# Notebook: redesigning an antibody Fv against a DUF433 domain-containing protein

The target was a DUF433 domain-containing protein from Actinomycetota.

Target sequence: MDLTSIIHMQPGVRGGQPCFKGTRISVNDVLDYLASGMSSDEIIADFPELTAVHIQAAIEFAALPERHLATPV

Starting antibody, heavy chain (HC) then light chain (LC): VH: EVKLVESGGGLVQPGGSRKLSCAASGFTLSSYGMAWVRQAPGKGPEWVAFIFSVGNEKYYADTVTGRFTISRENAKNTLYLEMSSLRSEDTAMYYCARETETPGGDYVREYWGQGTSVTVSS VL: DVVMTQTPLSLPVSLGDQASISCRSSQSLLDDGGNTYLHWYLQKPGQSPKLLIYKVSNRASGVPDRFSGSGSGTDFTLKISRVEAEDLGVYFCSQEVESPITFGGGTKLEIK

Predicted structure:
């Protein structure tokens, strides 16, 4: 999918974390909820500004090779 | 080793234009969010522009919107700042900066170049 | 915009002294995710700013343990337990909680 239509990183928003456009919800928030065992439907129920497309975008963003190469060490 | 080298500064008249370059080495520029930050003499730094690592989404400070354009040329591993309609208030040292992801998954401006000076004076 | 206010503007010290620099923000720097995006930079004479402390208290790579950061909400402090000549320069705090990112005006650490 076109991640640039869904996710952006803005200086001064959530410490520059990737966030869903139009929200202050970060990709990492969603990944943390998935890792804790929440389903996509449970996440969307808790954060109604999110859709299934946002959840899928978070997963695709996490899989990007360049994102992994940007670690702080 | 991460290295950033700015160039293209100098003396320019008000209303003039200038294109700054930031040559990156030690990393693939397109894999990271990049910023231009400026510092007027005797002042704290001021964020100017940001370009997102995936895609070409760009953000500008209100003070430069419509006059400055951030871009990058991945084949040359180089970041640019095109400046037009320059004013005396734009006089500053201009740095490019690369983000680094912290362990918490947020980002900080860890690597900065040496800067290139732009002086807007008649 | 979030205003970052540093005190003092100038801090003369003798080598070996303890130094303390204050940074206050016009609003809380704690975000919805529980992170506080307050950073410290050192700009040595003739150099660009270098990251010193991120997220209040975390030392950047290669930063000696004589540097420590603390604080919460709107009130933050950078301490140097024993000042060395290489520590001289201008210290800036910055915030990345609200757009645009903003910096303090700086505190100059200098030998008296």
């Amino acid at each position: 999918m076109d991640l640039t239509s869904i996710i952006h990183m803005q200086p001064g928003v959530r410490g520059g974390q990737p966030c869903f456009k139009g929200t202050r919800i970060s990709v990492n928030d969603v990944l943390d909820y998935l890792a804790s065992g929440m389903s996509s439907d449970e996440i969307i129920a808790d954060f109604p500004e999110l859709t299934a497309v946002h959840i899928q975008a978070a997963i695709e963003f996490a899989a990007l090779p360049e994102r992994h190469l940007a670690t702080p060490v | 080793e991460v290295k950033l080298v700015e160039s293209g500064g100098g003396l320019v008249q008000p209303g003039g234009s200038r294109k700054l370059s930031c040559a990156a080495s030690g990393f693939t520029l397109s894999s990271y969010g990049m910023a231009w930050v400026r510092q007027a003499p005797g002042k704290g730094p001021e964020w100017v522009a940001f370009i997102f690592s995936v895609g070409n989404e760009k953000y500008y400070a209100d003070t430069v919107t419509g006059r400055f354009t951030i871009s990058r040329e991945n084949a040359k591993n180089t970041l640019y700042l095109e400046m037009s309609s320059l004013r005396s208030e734009d006089t500053a040292m201009y740095y490019c900066a690369r983000e680094t992801e912290t362990p918490g998954g947020d980002y900080v401006r860890e690597y900065w170049g040496q800067g290139t000076s732009v002086t807007v004076s008649s | 915009d979030v205003v970052m206010t540093q005190t003092p503007l100038s801090l003369p010290v003798s080598l070996g002294d303890q130094a303390s620099i204050s940074c206050r923000s016009s609003q809380s720097l704690l975000d919805d995710g529980g992170n506080t995006y307050l950073h410290w930079y050192l700009q040595k004479p003739g150099q660009s700013p270098k990251l010193l402390i991120y997220k209040v208290s975390n030392r950047a790579s290669g930063v000696p343990d004589r540097f420590s950061g603390s604080g919460s909400g709107t009130d933050f402090t950078l301490k140097i337990s024993r000042v060395e000549a290489e520590d001289l320069g201008v210290y800036f705090c910055s915030q990345e909680v609200e757009s645009p990112i903003t910096f303090g005006g700086g505190t100059k650490l200098e030998i008296k």

Every structure here was modelled, and whether a change helped, hurt or did nothing for binding was judged by computation, not measured. Residues are numbered sequentially along each chain.

## HC Y59F with LC D31Y

Now, when it comes to HC Y to F at position 59 (CDR-H2) with LC D to Y at position 31 (CDR-L1), binding to the target was predicted to get worse. The incumbent, here the starting antibody, stayed. The first change removed a hydroxyl, and the second swapped an acid for an aromatic ring. Neither antibody gave a dependable modelled complex, so no contacts could explain the drop.

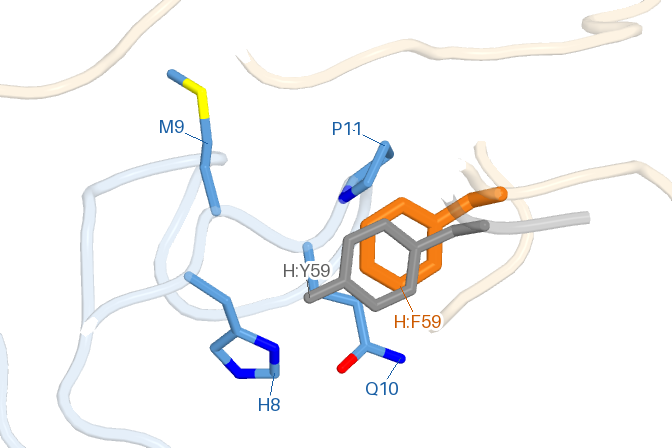
Close-up of HC Y59F near target H8, M9, Q10 and P11, with the old side chain in gray, the new one in orange and the target's residues in blue. The close-ups each come from a single predicted structure, whose polar contacts are dashed; the text follows the consensus of the predictions, so the two can differ.

## LC G33Q with LC S99L

The likely effect of LC G to Q at position 33 (CDR-L1) and LC S to L at position 99 (CDR-L3) was that predicted binding got weaker, so the incumbent stayed. Both changes put a bulkier side chain into a loop. Again neither model placed the antibody reliably, and the reason stayed open.

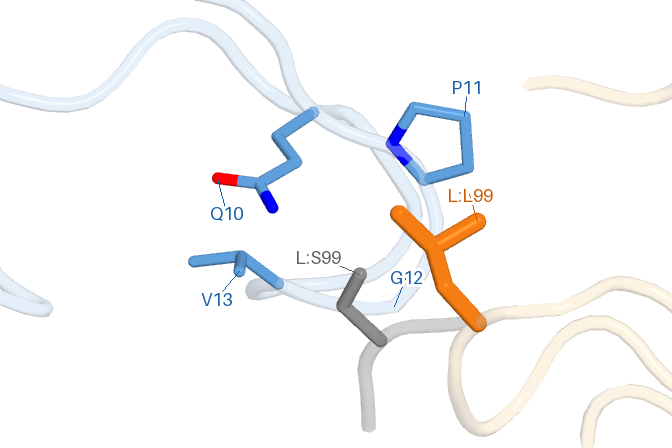
Close-up of LC S99L near target Q10, P11, G12 and V13.

## HC F52Y with LC Y37F

Scoring HC F to Y at position 52 (CDR-H2) with LC Y to F at position 37 (CDR-L1) suggested better binding to the target, and this mutant became the incumbent. It was also the first with a usable modelled interface: HC Y52 lay against target M9 and Q10, while LC F37 rested on R14 and G15. With no earlier contacts for comparison, the gain could not be assigned to either change.

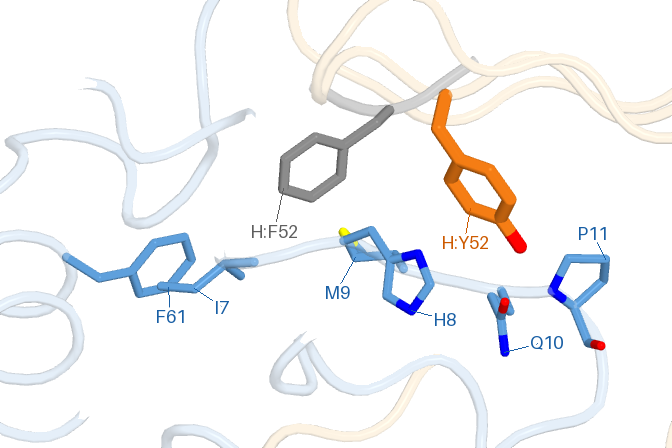
Close-up of HC F52Y near target I7, H8, M9, Q10, P11 and F61.

## LC F37Y with LC E98Y

For the variant with LC F to Y at position 37 and LC E to Y at position 98 (CDR-L3), predicted affinity relative to the incumbent stayed level, and neither change was kept. LC Y37 held its place on target R14 and G15, and its side chain added a hydrogen bond to the backbone of R14. LC Y98 kept the backbone pairing with G12 that E98 had made, and its ring now covered R24. HC D106 lost its contact with Q17, which may have offset the gains.

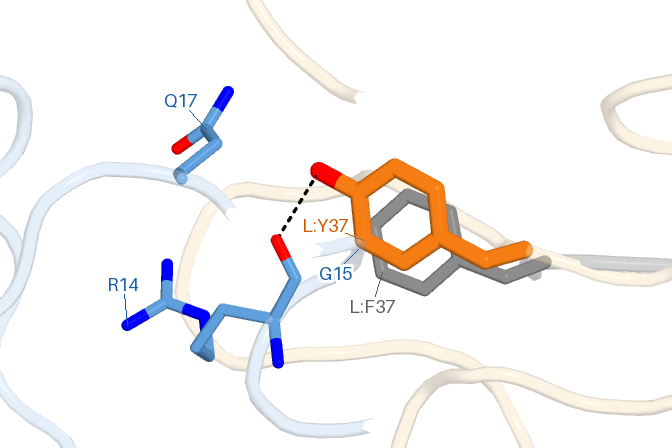
Close-up of LC F37Y near target R14, G15 and Q17.

## HC E99W with LC F37Y

Now, when it comes to HC E to W at position 99 (CDR-H3) with LC F to Y at position 37, predicted binding stayed where it was, and so did the incumbent. HC E99 had only grazed target M9 and H68, whereas W99 settled on P11 and G16. LC Y37 stayed on R14 and G15 and gained a hydrogen bond to Q17. The extra contacts looked favorable, and they don't explain why the ranking failed to move.

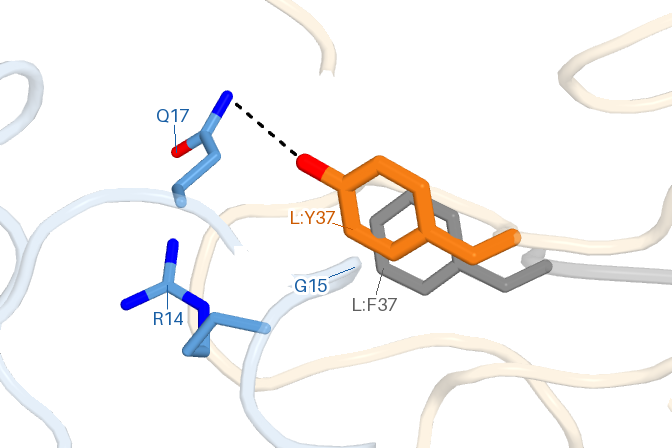
Close-up of LC F37Y near target R14, G15 and Q17.

## HC S31M, LC V97E and LC E98Y

The likely effect of HC S to M at position 31 (CDR-H1), LC V to E at position 97 and LC E to Y at position 98 (both CDR-L3) was that predicted binding got much stronger, and all three changes were carried forward. LC V97 had touched the target only lightly; E97 formed salt bridges with target R14 and R24, along with backbone hydrogen bonds to both. LC Y98 kept its backbone pairing with G12 and lay over R24. HC M31 merely brushed E66 and H68, as S31 had. An acid facing two arginines is a plausible source of the gain, though this mutant doesn't separate it from the other changes.

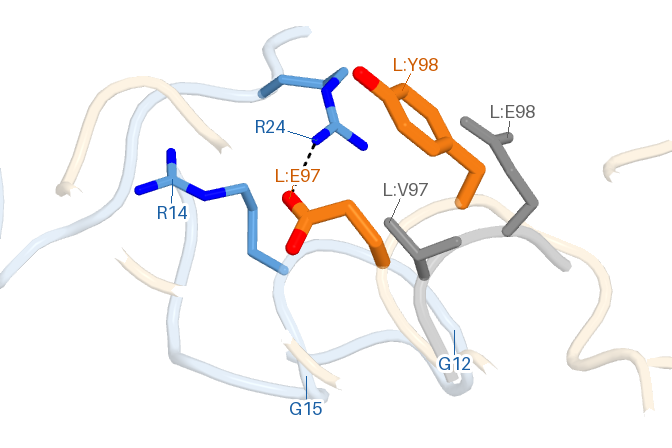
Close-up of LC V97E and LC E98Y near target G12, R14, G15 and R24.

## LC F37Y, LC E96T and LC Y98L

Scoring LC F to Y at position 37, LC E to T at position 96 (CDR-L3) and LC Y to L at position 98 suggested much poorer binding to the target. The incumbent stayed. In it, LC F37 rested on target R14 and G15, E96 paired with G15 through the backbone, and Y98 covered R24. The mutant yielded no trustworthy complex, so its own contacts could not be read. With three changes together, the cause was unclear.

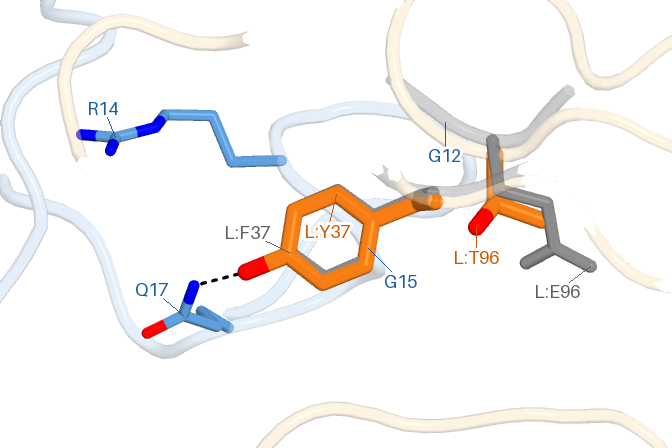
Close-up of LC E96T and LC F37Y near target G12, R14, G15 and Q17.

## HC E99W, LC F37Y and LC I101V

For the variant with HC E to W at position 99, LC F to Y at position 37 and LC I to V at position 101 (CDR-L3), predicted affinity relative to the incumbent fell, and nothing was kept. HC W99 gained contact with target P11, and LC Y37 added a hydrogen bond to Q17. LC V101 still touched P11 but gave up G12. The smaller side chain may have cost some hydrophobic contact, but the trio doesn't prove it.

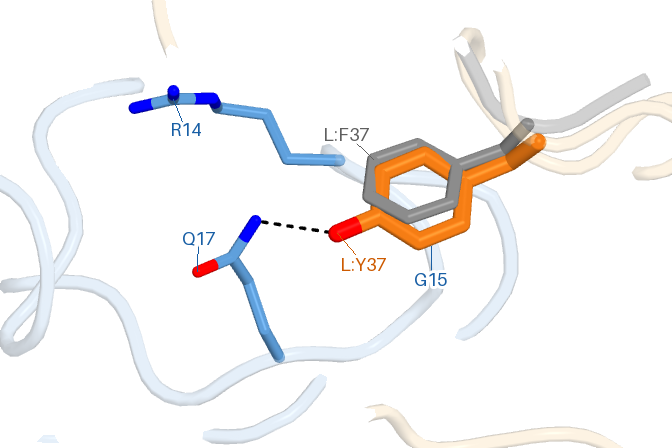
Close-up of LC F37Y near target R14, G15 and Q17.

## LC F37Y with LC E96T

Now, when it comes to LC F to Y at position 37 with LC E to T at position 96, predicted binding stayed where it was. The incumbent was retained. LC Y37 kept target R14 and G15 and bonded to Q17; T96 preserved the backbone pairing with G15, which doesn't depend on the side chain's charge. This pair had also appeared alongside LC Y98L, in the mutant that fell sharply. The difference between the two isolates Y98L as the harmful addition, probably because L lacks the aromatic ring that lay over R24.

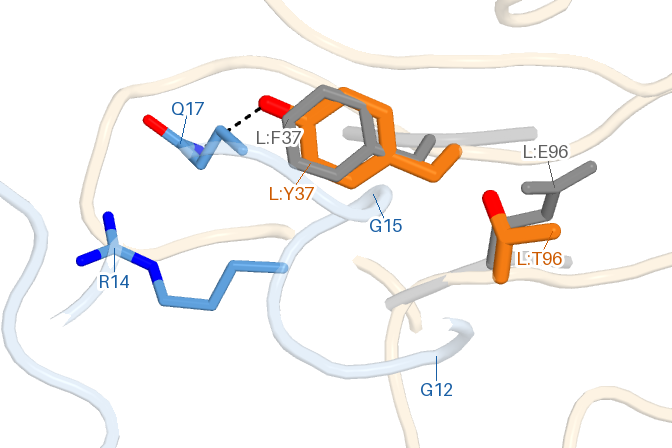
Close-up of LC F37Y and LC E96T near target G12, R14, G15 and Q17.

## HC S53G, HC V54S and HC Y59M

The likely effect of HC S to G at position 53, V to S at position 54 and Y to M at position 59 (all CDR-H2) was that predicted binding got neither stronger nor weaker, so the incumbent stayed. HC S53 had no lasting contact to lose. HC V54 had touched target A70, while S54 only skimmed T71 and P72. HC M59 covered Q10 and P11 just as Y59 had, suggesting that a hydrophobic side chain can serve there without a ring.

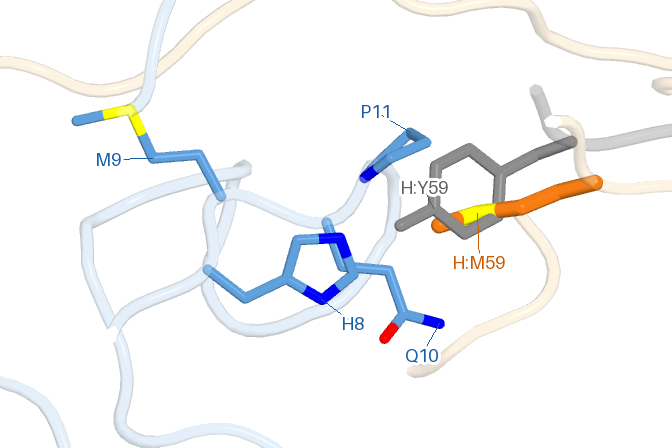
Close-up of HC Y59M near target H8, M9, Q10 and P11.

## HC Y52S, HC E57R and HC Y59K

Scoring HC Y to S at position 52, E to R at position 57 and Y to K at position 59 (all CDR-H2) suggested much poorer binding to the target, and the incumbent stood. Its HC Y52 rested on target M9, Y59 lay on Q10 and P11, and E57 only grazed H8 and M9. The mutant had no reliable complex. Replacing two aromatic contacts with a small polar residue and a charged one may have weakened this patch, but the shares weren't separated.

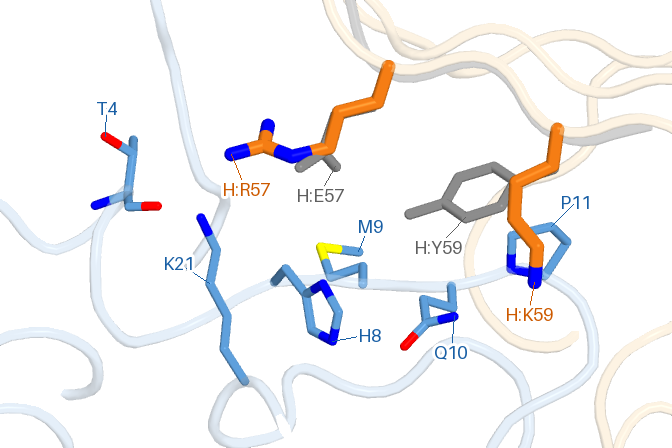
Close-up of HC E57R and HC Y59K, laid onto the earlier design's pose, near target T4, H8, M9, Q10, P11 and K21.

## HC Y59R, HC Y107Q and LC D32E

For the variant with HC Y to R at position 59, HC Y to Q at position 107 (CDR-H3) and LC D to E at position 32 (CDR-L1), predicted affinity relative to the incumbent fell sharply. None was kept. HC R59 lost target P11 and only brushed Q10. HC Q107 gave up M9 but held G16 and its backbone pairing with G15. LC E32, like D32, barely reached R14. The lost hydrophobic contact at HC 59 is one likely contributor.

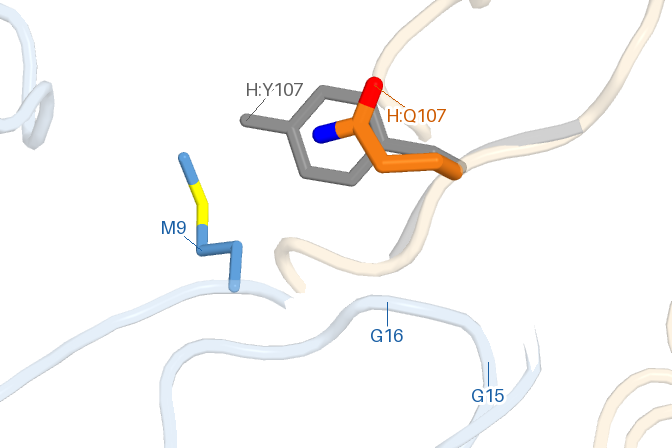
Close-up of HC Y107Q near target M9, G15 and G16.

## HC F50L, HC Y107Q and LC N35F

Now, when it comes to HC F to L at position 50 (CDR-H2), HC Y to Q at position 107 and LC N to F at position 35 (CDR-L1), predicted binding stayed where it was, as did the incumbent. HC L50 remained on target P11, one hydrophobic residue standing in for another. HC Q107 kept M9 and the backbone pairing with G15, though not G16. LC F35 found no lasting contact. Y107Q was therefore tolerable in this company, which shifts suspicion for the preceding mutant's drop toward its other changes.

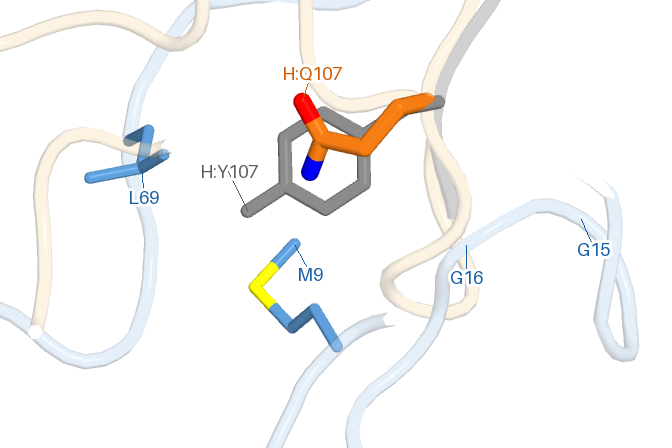
Close-up of HC Y107Q near target M9, G15, G16 and L69.

## LC E97Y, LC Y98D and LC S99D

The likely effect of LC E to Y at position 97, Y to D at position 98 and S to D at position 99 (all CDR-L3) was that predicted binding got much weaker, and the incumbent stayed. LC Y97 kept backbone bonds to target R14 and R24 and touched R24, but the salt bridges of E97 were gone. LC D98 made its own salt bridge with R24, and D99 bonded to Q10. Moving the negative charge along the loop apparently did not replace what E97 and Y98 supplied together.

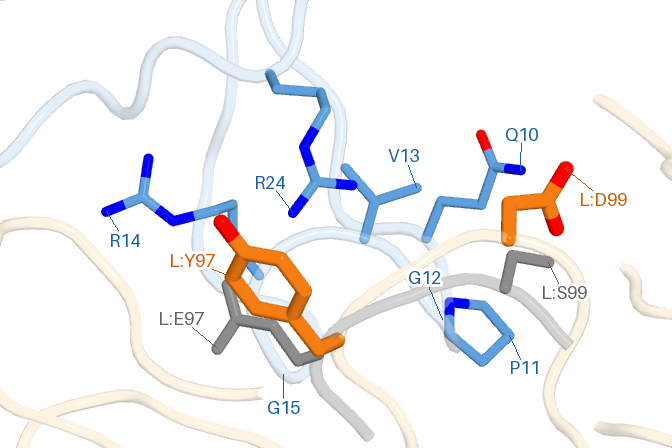
Close-up of LC E97Y and LC S99D near target Q10, P11, G12, V13, R14, G15 and R24.

## HC E99W, HC R109Y and LC F37Y

Scoring HC E to W at position 99, HC R to Y at position 109 (CDR-H3) and LC F to Y at position 37 suggested better binding to the target, and this mutant became the incumbent. HC E99 had made no lasting contact; W99 spread over target M9, Q10, P11 and G16. HC Y109 only grazed P11. LC Y37 stayed on R14 and G15, its side chain bonding to the backbone of R14. HC G33, Y52 and S53 also gained contacts with V73. The broad hydrophobic surface of W99 probably helped, but its earlier pairings with Y37 had brought no gain, so the combination gets the credit.

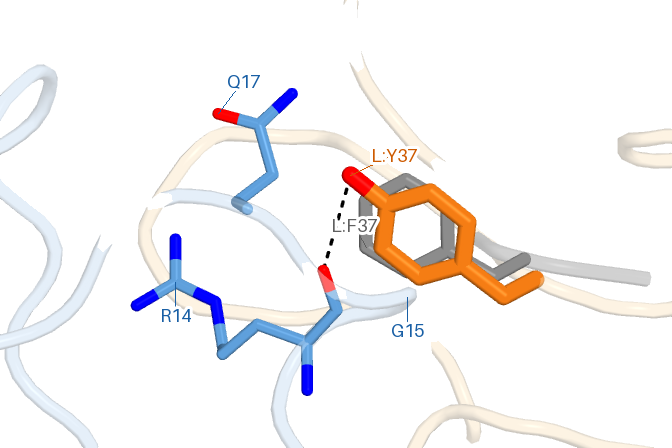
Close-up of LC F37Y near target R14, G15 and Q17.

## HC W99N, HC Y107N and LC D32N

For the variant with HC W to N at position 99, HC Y to N at position 107 and LC D to N at position 32, predicted affinity relative to the incumbent fell, and the incumbent stayed. HC N99 lost all of W99's contacts. HC N107 kept only the backbone pairing with target G15, losing M9, G16 and V73. The antibody also shifted on the target. Small polar side chains probably could not replace two large aromatic ones.

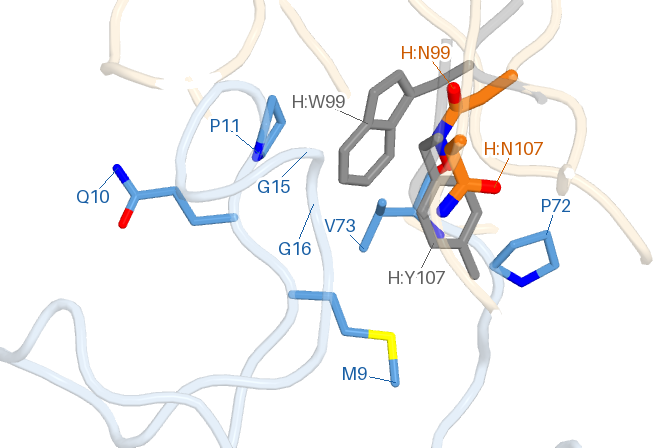
Close-up of HC Y107N and HC W99N near target M9, Q10, P11, G15, G16, P72 and V73.

## The final design

The overall best was the mutant carrying HC W99, HC Y109 and LC Y37 (the starting residue, restored), together with the earlier HC Y52, HC M31, LC E97 and LC Y98. Its predicted binding was far better than the starting antibody's.

Final antibody, HC then LC: VH: EVKLVESGGGLVQPGGSRKLSCAASGFTLSMYGMAWVRQAPGKGPEWVAFIYSVGNEKYYADTVTGRFTISRENAKNTLYLEMSSLRSEDTAMYYCARWTETPGGDYVYEYWGQGTSVTVSS VL: DVVMTQTPLSLPVSLGDQASISCRSSQSLLDDGGNTYLHWYLQKPGQSPKLLIYKVSNRASGVPDRFSGSGSGTDFTLKISRVEAEDLGVYFCSQEEYSPITFGGGTKLEIK

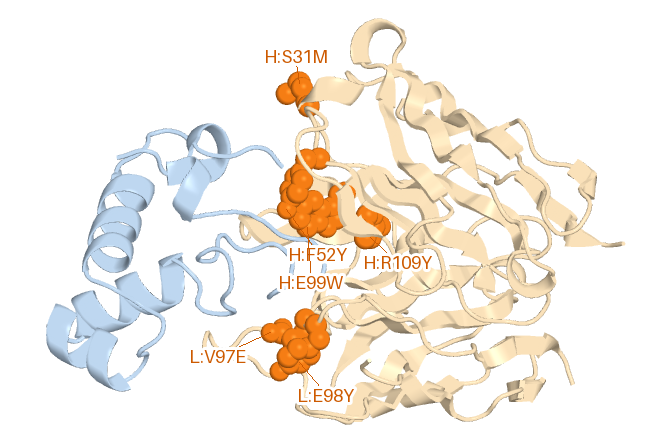
The whole final complex, with the target in pale blue, the binder in pale orange and the side chains that differ from the start as orange spheres.

## What this target wants from a binder

The predictions favor a light chain that answers target R14 and R24. An acid at LC 97 suits both arginines, and an aromatic at LC 98 suits R24: L there was the one clearly isolated loss, and D came with a large drop. At LC 37, Y and F both served.

On the heavy chain, the predictions favor hydrophobic cover over target M9, Q10 and P11. Y or M worked at HC 59, while R and K each accompanied large losses. Y at HC 52 and W at HC 99 fit the same patch, though W99 helped only in some company. At HC 107, Y made the fullest contact; Q was tolerated once, and N came with a loss.

Best avoided, on these predictions, are positive charge at HC 59 and small polar residues at the aromatic heavy-chain positions. Backbone pairings with G12 and G15 often survived side-chain changes, but did not by themselves preserve predicted binding.